# Editing a minibinder against a MerR family regulator

The target is a MerR family transcriptional regulator from Pedobacter, or possibly one domain of it.

Target sequence: MENENLVLIAKFCLHYGVEPSFISALHDFGLISRLEIYQEHYLSVDDIRDVERMARLHYDLGINLEGIDAIATLLKQIDVLQQELMVAKNGLISFAPPAAGDDHNQINP

Starting binder sequence: SEFRDFILRLIEQLKRDVREAPKIDEENRKGFLAALEKFQEYVENGGLEEAEEDEEAGEEAKEELRYMIEEMLEFARELRQ

Every structure and binding outcome here comes from prediction, and nothing is measured.

## Around the target's Arg56 and Leu61

Q: Binder Glu64, in helix 4, forms a salt bridge with target Arg56. Could E64D give the binder a tighter predicted hold?

A: Yes, the modelled hold is tighter, and this mutant becomes the working design. Asp64 keeps the bridge and also rests against target Arg53, while binder Glu78 gains a hydrogen bond to target Gln82. The shorter acid probably fits better beside the two arginines.

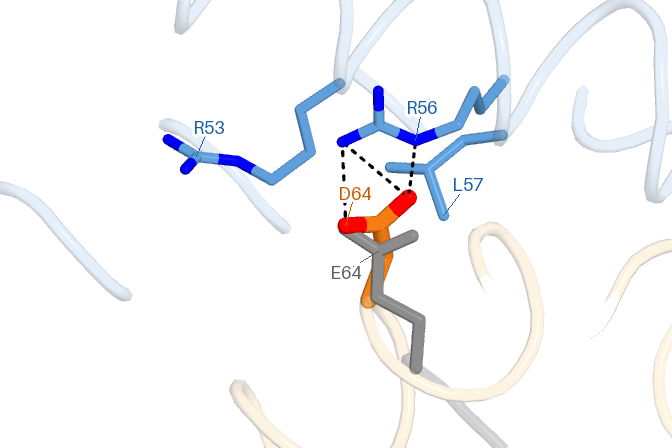
E64D, with the old side chain in gray, the new one in orange, and target Arg53, Arg56 and Leu57 in blue. Each close-up shows one of several predicted models, with close polar atoms joined by dashes; the description keeps to bonds found in a majority of the models.

Q: Binder Phe32, in helix 2, lies against target Leu74, Gln77, Ile78 and Leu81. In helix 4, Glu60 grazes target Arg56 and Lys62 grazes target Leu61. Do F32L, E60Y and K62Y bring about stronger predicted binding?

A: No, predicted binding weakens sharply, and the edits are dropped. The mutant has no reliable placement on the target, so contacts cannot show which edit is responsible.

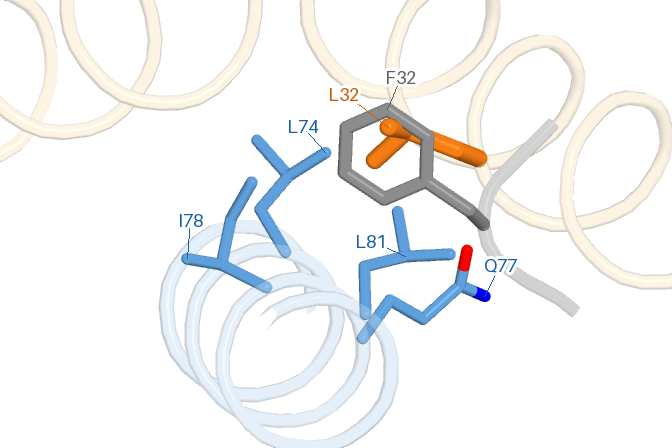
F32L beside target Leu74, Gln77, Ile78 and Leu81.

Q: The backbone of binder loop residue Asp25 hydrogen-bonds to target Glu84, and Glu50, in helix 3, brushes target Leu61 and Gly62. Should D25S with E50K be considered a gain-of-binding mutant?

A: Yes, it is predicted to gain binding, and both edits join the working design. Ser25 keeps the backbone bond, Lys50 settles against target Leu61, and binder Ile24 reaches target Leu85. Removing negative charge near target Glu84 and Asp60 may help, though neither edit can be credited alone.

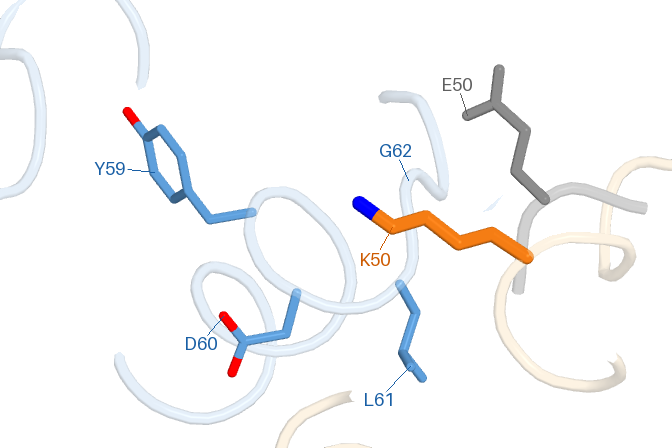
E50K near target Tyr59, Asp60, Leu61 and Gly62.

Q: In helix 4, binder Asp64 now forms salt bridges with target Arg53 and Arg56, and Met72 touches target Leu74. Do D64S and M72Y weaken the predicted interaction?

A: Yes, the modelled interaction is far weaker, so the working design stands. Ser64 hardly reaches target Arg56, and Tyr72 lies against target Leu75 and Ile78. Losing the salt bridges is a likely cost, and the bulky tyrosine may add to it.

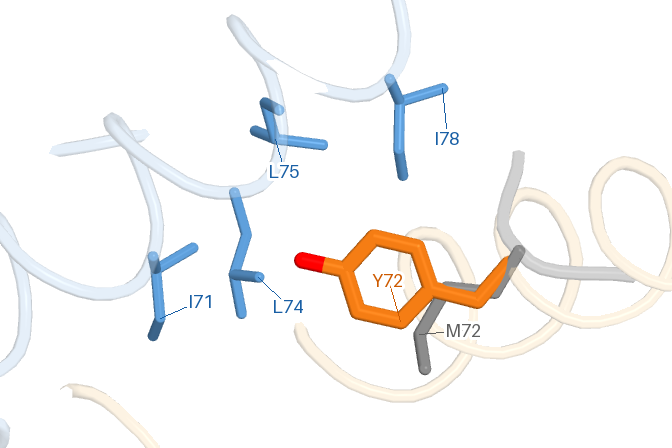
M72Y with target Ile71, Leu74, Leu75 and Ile78.

## The binder's phenylalanines

Q: Binder Phe6, in helix 1, has no lasting target contact. Phe32 spans target Leu74 to Leu81, and Phe75, in helix 4, covers target Ile78, Leu81, Gln82 and Leu85. Would a mutant with F6E, F32L and F75L be a stronger or weaker candidate?

A: Neither; it seems equivalent in the prediction and is not kept. Leu32 retains target Gln77 and Leu81, and the new Leu75 retains target Leu81 and Gln82. Leucine may preserve enough nonpolar packing at both sites, which suggests that F32L alone does not explain the earlier large loss.

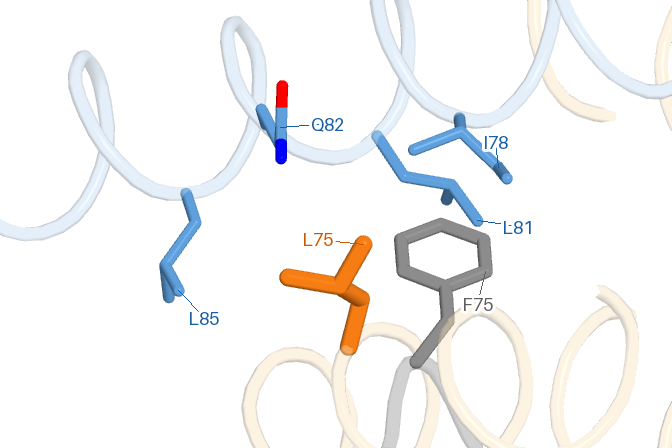
F75L facing target Ile78, Leu81, Gln82 and Leu85.

Q: Binder loop residue Ile24 touches target Leu81, Glu84 and Leu85. Phe39, in helix 2, sits on target Ala70, Ile71 and Leu74, and Glu78, in helix 4, hydrogen-bonds to target Gln82. What is the verdict on I24V, F39Q and E78M: tighter, looser or the same?

A: Much looser, by prediction, and the edits are discarded. No dependable bound structure emerges. Putting polar glutamine on a nonpolar patch is a plausible cause, but the other edits may contribute.

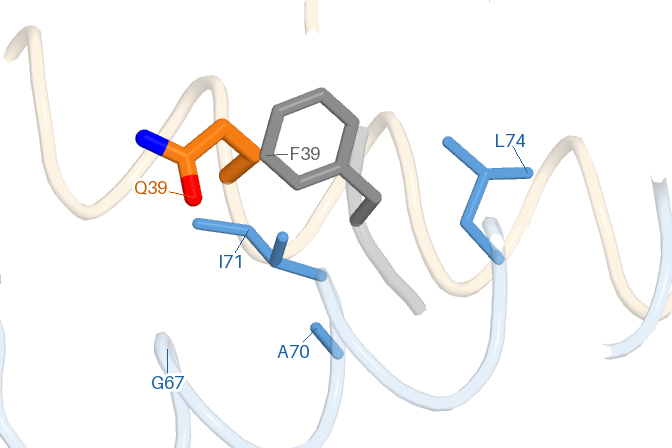
F39Q with target Gly67, Ala70, Ile71 and Leu74.

## The binder's loop, helix 3 and helix 4

Q: Binder Ser25 bonds through its backbone to target Glu84. In helix 3, Gly47 skims target Ile63 and Leu48 rests on it. Could S25V, G47K and L48F give the binder a tighter predicted hold?

A: No, the computed hold is looser, and none is retained. Val25 keeps the backbone bond, Lys47 only grazes target Asn64, and Phe48 finds no steady partner. Binder Lys50 also leaves target Leu61, so helix 3 may sit less snugly.

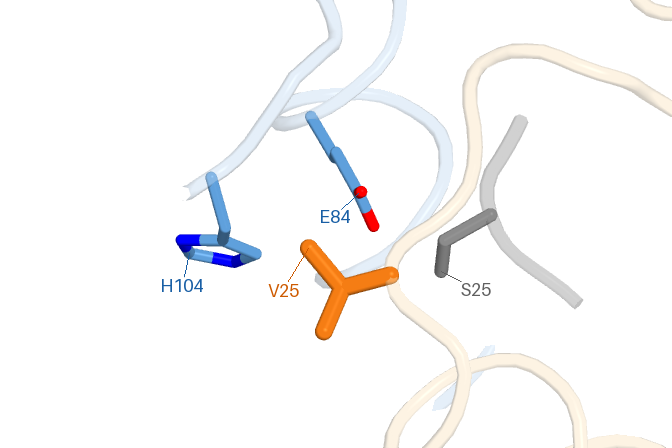
S25V with target Glu84 and His104.

Q: Binder Lys50 leans on target Leu61, and Met68, in helix 4, on target Ile71 and Leu75. Do K50V and M68A bring about stronger predicted binding than the working design's?

A: No, binding is predicted to weaken, and the mutant is set aside. Val50 loses steady contact with the target, and Ala68 keeps only target Leu75. Both replacements are probably too short to cover the same nonpolar surface.

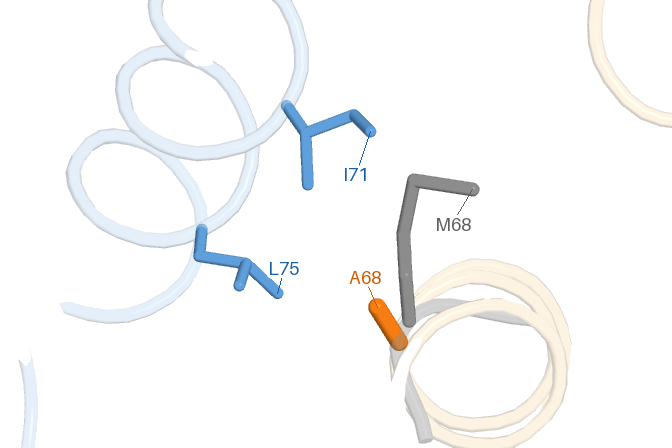
M68A with target Ile71 and Leu75, the old binder overlaid on the new pose.

Q: Binder Lys50 contacts target Leu61, and Glu60 now lies against target Arg56. Should K50R with E60W count as a gain-of-binding mutant?

A: No, it loses binding in the model and is not carried forward. Arg50 scarcely meets target Leu61, Trp60 makes no lasting contact, and binder Glu78 loses its hydrogen bond to target Gln82. Larger side chains seem to add little unless they can settle onto the surface.

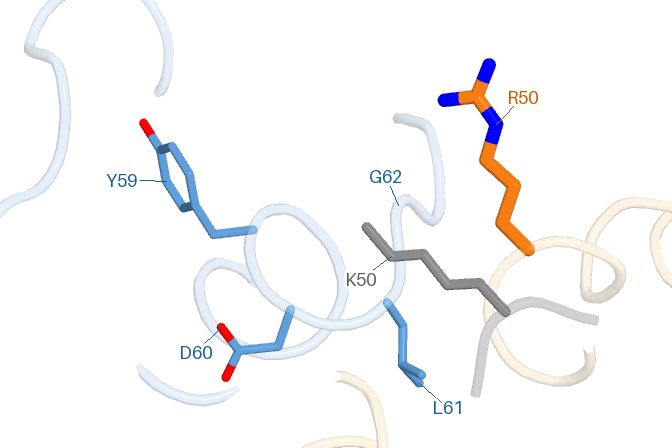
K50R near target Tyr59, Asp60, Leu61 and Gly62.

Q: Binder Ser25 makes its backbone bond to target Glu84, and Glu78 touches and hydrogen-bonds to target Gln82. Do S25E and E78L weaken the predicted interaction?

A: No, the computed interaction is essentially unaffected, and the working design stays. Glu25 keeps the backbone bond but brings a like charge near target Glu84. Leu78 trades the hydrogen bond for packing across target Gln82 and Leu85. These effects may be small or may cancel.

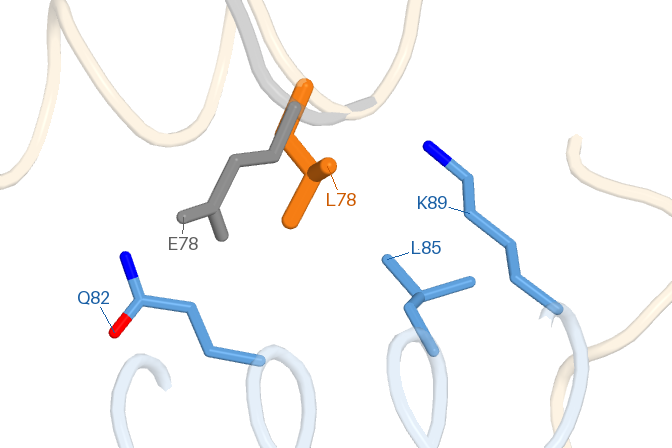
E78L beside target Gln82, Leu85 and Lys89.

## Along the target's helices

Q: Binder Phe39 covers target Ala70, Ile71 and Leu74, Asp64 pairs with target Arg53 and Arg56, and Phe75 spans target Ile78 to Leu85. Would F39I, D64E and F75Q make a stronger or weaker candidate?

A: Far weaker, the prediction suggests, and the edits are left behind. There is no trustworthy pose to inspect. The mutant reverses the favorable E64D and removes two rings from largely nonpolar patches, so several costs may add up.

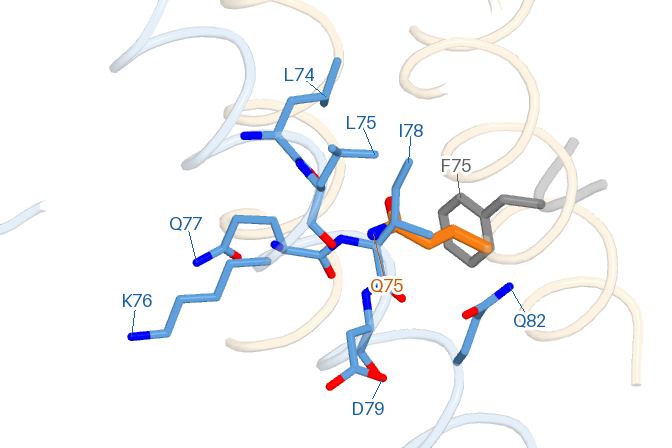
F75Q, with the mutant overlaid on the earlier design's pose, near target Leu74 through Asp79 and Gln82.

Q: Binder Ile24 meets target Leu81, Glu84 and Leu85, Asp64 bridges the two target arginines, and Phe75 covers the patch around target Ile78. What is the verdict on I24E, D64A and F75M: tighter, looser or the same?

A: Far looser in the model, leaving the working design unchanged. This mutant cannot be placed with confidence either. Ala64 cannot form salt bridges, and Glu24 would put an acid beside target Glu84 and two leucines, so both are plausible causes.

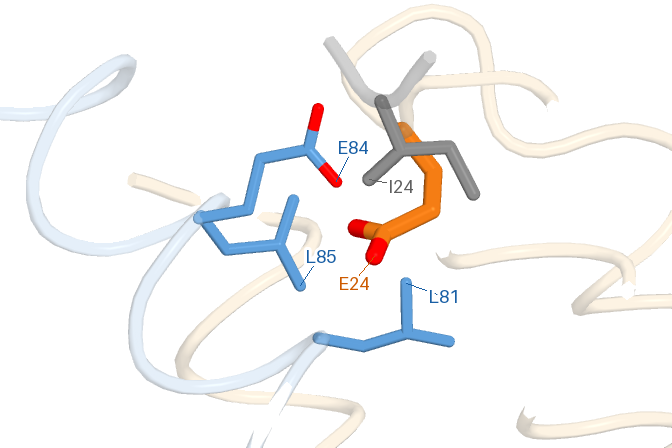
I24E, with the mutant superimposed on the earlier design's pose, beside target Leu81, Glu84 and Leu85.

Q: In helix 2, binder Lys38 forms a salt bridge with target Asp69 and touches target Ala70, while Phe39 sits on target Ala70, Ile71 and Leu74. Could K38W and F39L tighten the predicted hold?

A: No, a looser hold is expected, and neither edit is kept. Trp38 lies across target Glu66, Gly67 and Ala70 without the salt bridge, and Leu39 reaches only target Ile71. The tryptophan's packing apparently fails to make up for those losses.

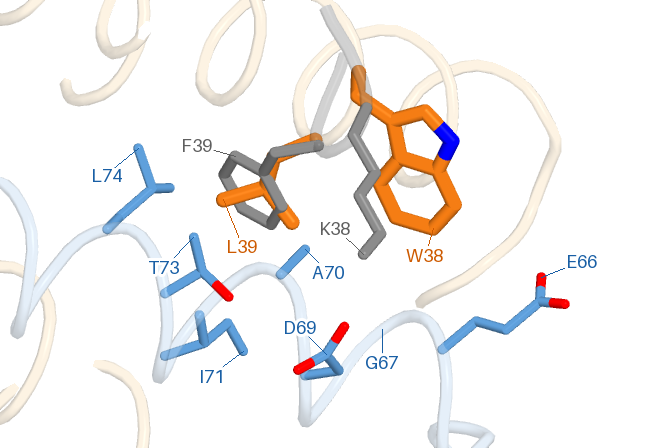
K38W and F39L with target Glu66, Gly67, Asp69, Ala70, Ile71, Thr73 and Leu74.

## The binder's helix 4 and its neighbors

Q: Binder loop residue Lys23 touches target Ala88. In helix 4, Ala61 nestles among target Arg56, Asp60 and Leu61, and Glu71 rests on target Leu75. Do K23E, A61G and E71R bring about stronger predicted binding?

A: Yes, stronger binding is predicted, and all three enter the working design. Arg71 forms a salt bridge with target Asp79, hydrogen-bonds to target Gln82 and adds packing against target Ile78. The Gly61 backbone bonds to target Asp60, and Glu23 extends to target Leu85. Reversing the charge near target Asp79 is an appealing explanation, but no mutant isolates it.

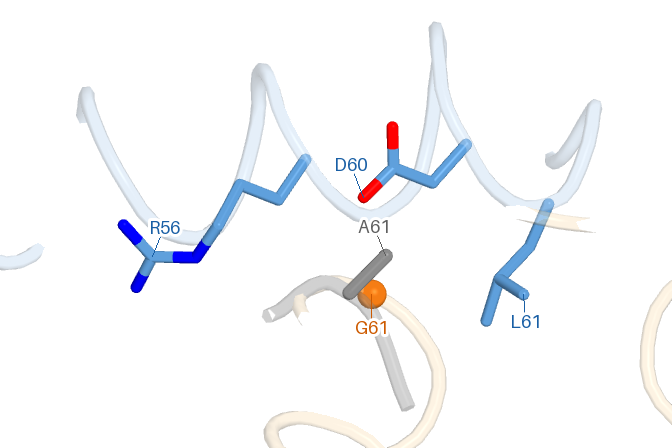
A61G among target Arg56, Asp60 and Leu61.

Q: Binder Lys38 pairs with target Asp69, Tyr67 in helix 4 brushes target Leu75, and Phe75 now contacts target Ile78, Leu81 and Gln82. Should K38A, Y67E and F75L together be considered a gain-of-binding mutant?

A: Yes, it gains predicted binding and becomes the working design. Ala38 just grazes target Ala70, Glu67 has no steady contact, and binder Leu75 keeps target Ile78 and Leu81. Binder Asn28, Tyr42 and Leu79 pick up target Val80, Asn64 and Leu85, respectively. The binder may settle differently, but with a salt bridge lost, the contacts do not clearly explain the gain.

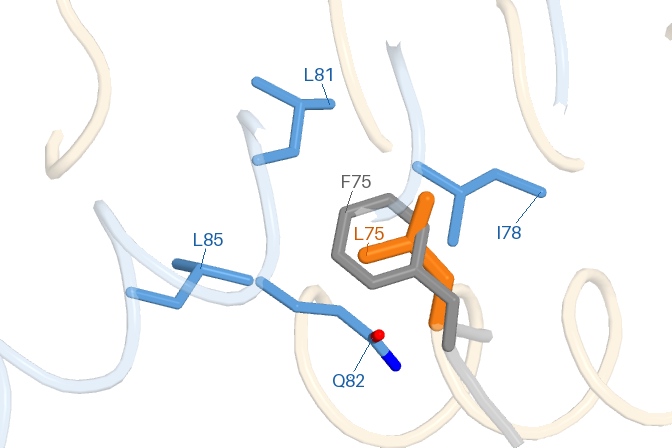
F75L alongside target Ile78, Leu81, Gln82 and Leu85.

Q: Binder Phe39 covers target Ala70, Ile71 and Leu74. Glu60 touches target Arg56 and lies near target Asp60, to which the backbone of binder Gly61 bonds. Do F39L, E60K and G61Y weaken the predicted interaction?

A: Yes, they greatly weaken it in the model and are dropped. Leu39 retains only target Ala70, and Lys60 hardly meets target Asp60. Tyr61 contacts target Arg56, Asp60 and Leu61, with a hydrogen bond to the aspartate. Thinner packing at binder position 39 may be to blame, as may a large ring where the chains approach closely.

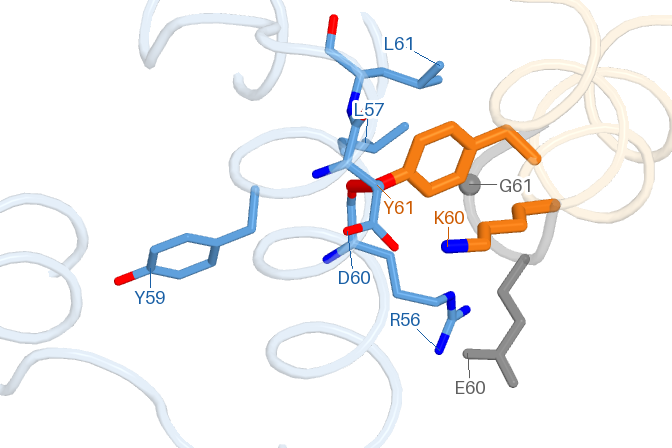
G61Y and E60K with target Arg56, Leu57, Tyr59, Asp60 and Leu61.

Q: Binder Gly31, in helix 2, skims target Gln77, and binder Leu75 sits against target Ile78 and Leu81. Would G31T with L75W be a stronger or weaker candidate?

A: Much weaker, it seems from the prediction, so neither is adopted. Thr31 presses on target Gln77, and Trp75 touches target Leu81 and Gln82 but leaves Ile78. Binder Ile24 loses target Leu85, and binder Ala35 loses target Gln77. Added bulk at either site may push neighbors out of place.

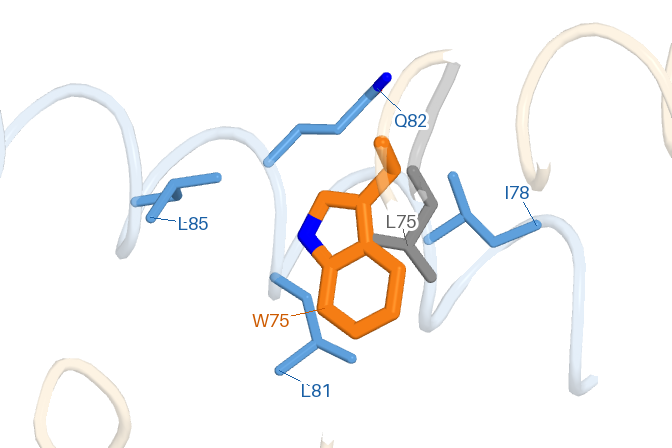
L75W with target Ile78, Leu81, Gln82 and Leu85.

## The whole interface

The best design carries K23E, D25S, K38A, E50K, A61G, E64D, Y67E, E71R and F75L. It is predicted to bind far better than the starting binder, and its interface is modelled with confidence.

Final binder sequence: SEFRDFILRLIEQLKRDVREAPEISEENRKGFLAALEAFQEYVENGGLEKAEEDEEAGEEGKEDLREMIERMLELARELRQ

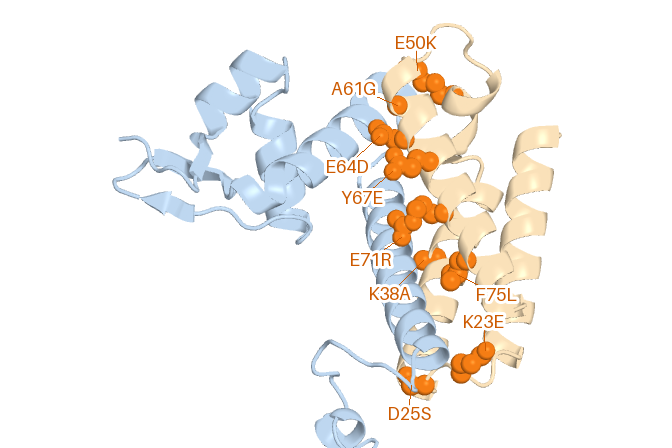
The final complex, with the target in pale blue, the binder in pale orange, and side chains that differ from the start as orange spheres.

The predictions favor nonpolar cover for the target's stripe of Ile71, Leu74, Leu75, Ile78, Leu81 and Leu85, supplied chiefly by binder Ile24, Phe32, Phe39, Met68, Met72 and Leu75. Binder Phe39 looks worth preserving, since every mutant replacing it fares worse, though always alongside other edits. Binder position 75 accepts leucine or phenylalanine. Binder Tyr42, Leu48 and Lys50 cover the region from target Leu61 to Asn64.

Around that core, the models favor a short acid at binder position 64, facing target Arg53 and Arg56, the only preference shown by a lone edit. Combined edits support arginine at binder position 71 opposite target Asp79, a very small residue at 61, and serine at 25, whose backbone bonds to target Glu84. The salt bridge to target Asp69 appears dispensable.

The predictions argue against removing the acid at binder position 64, putting polar side chains at 24, 39 or 75, and trimming Met68 to alanine. They also disfavor new aromatic bulk at binder positions 48, 60, 61 and 72, or tryptophan at 75, although each of these warnings rests on mutants with several edits.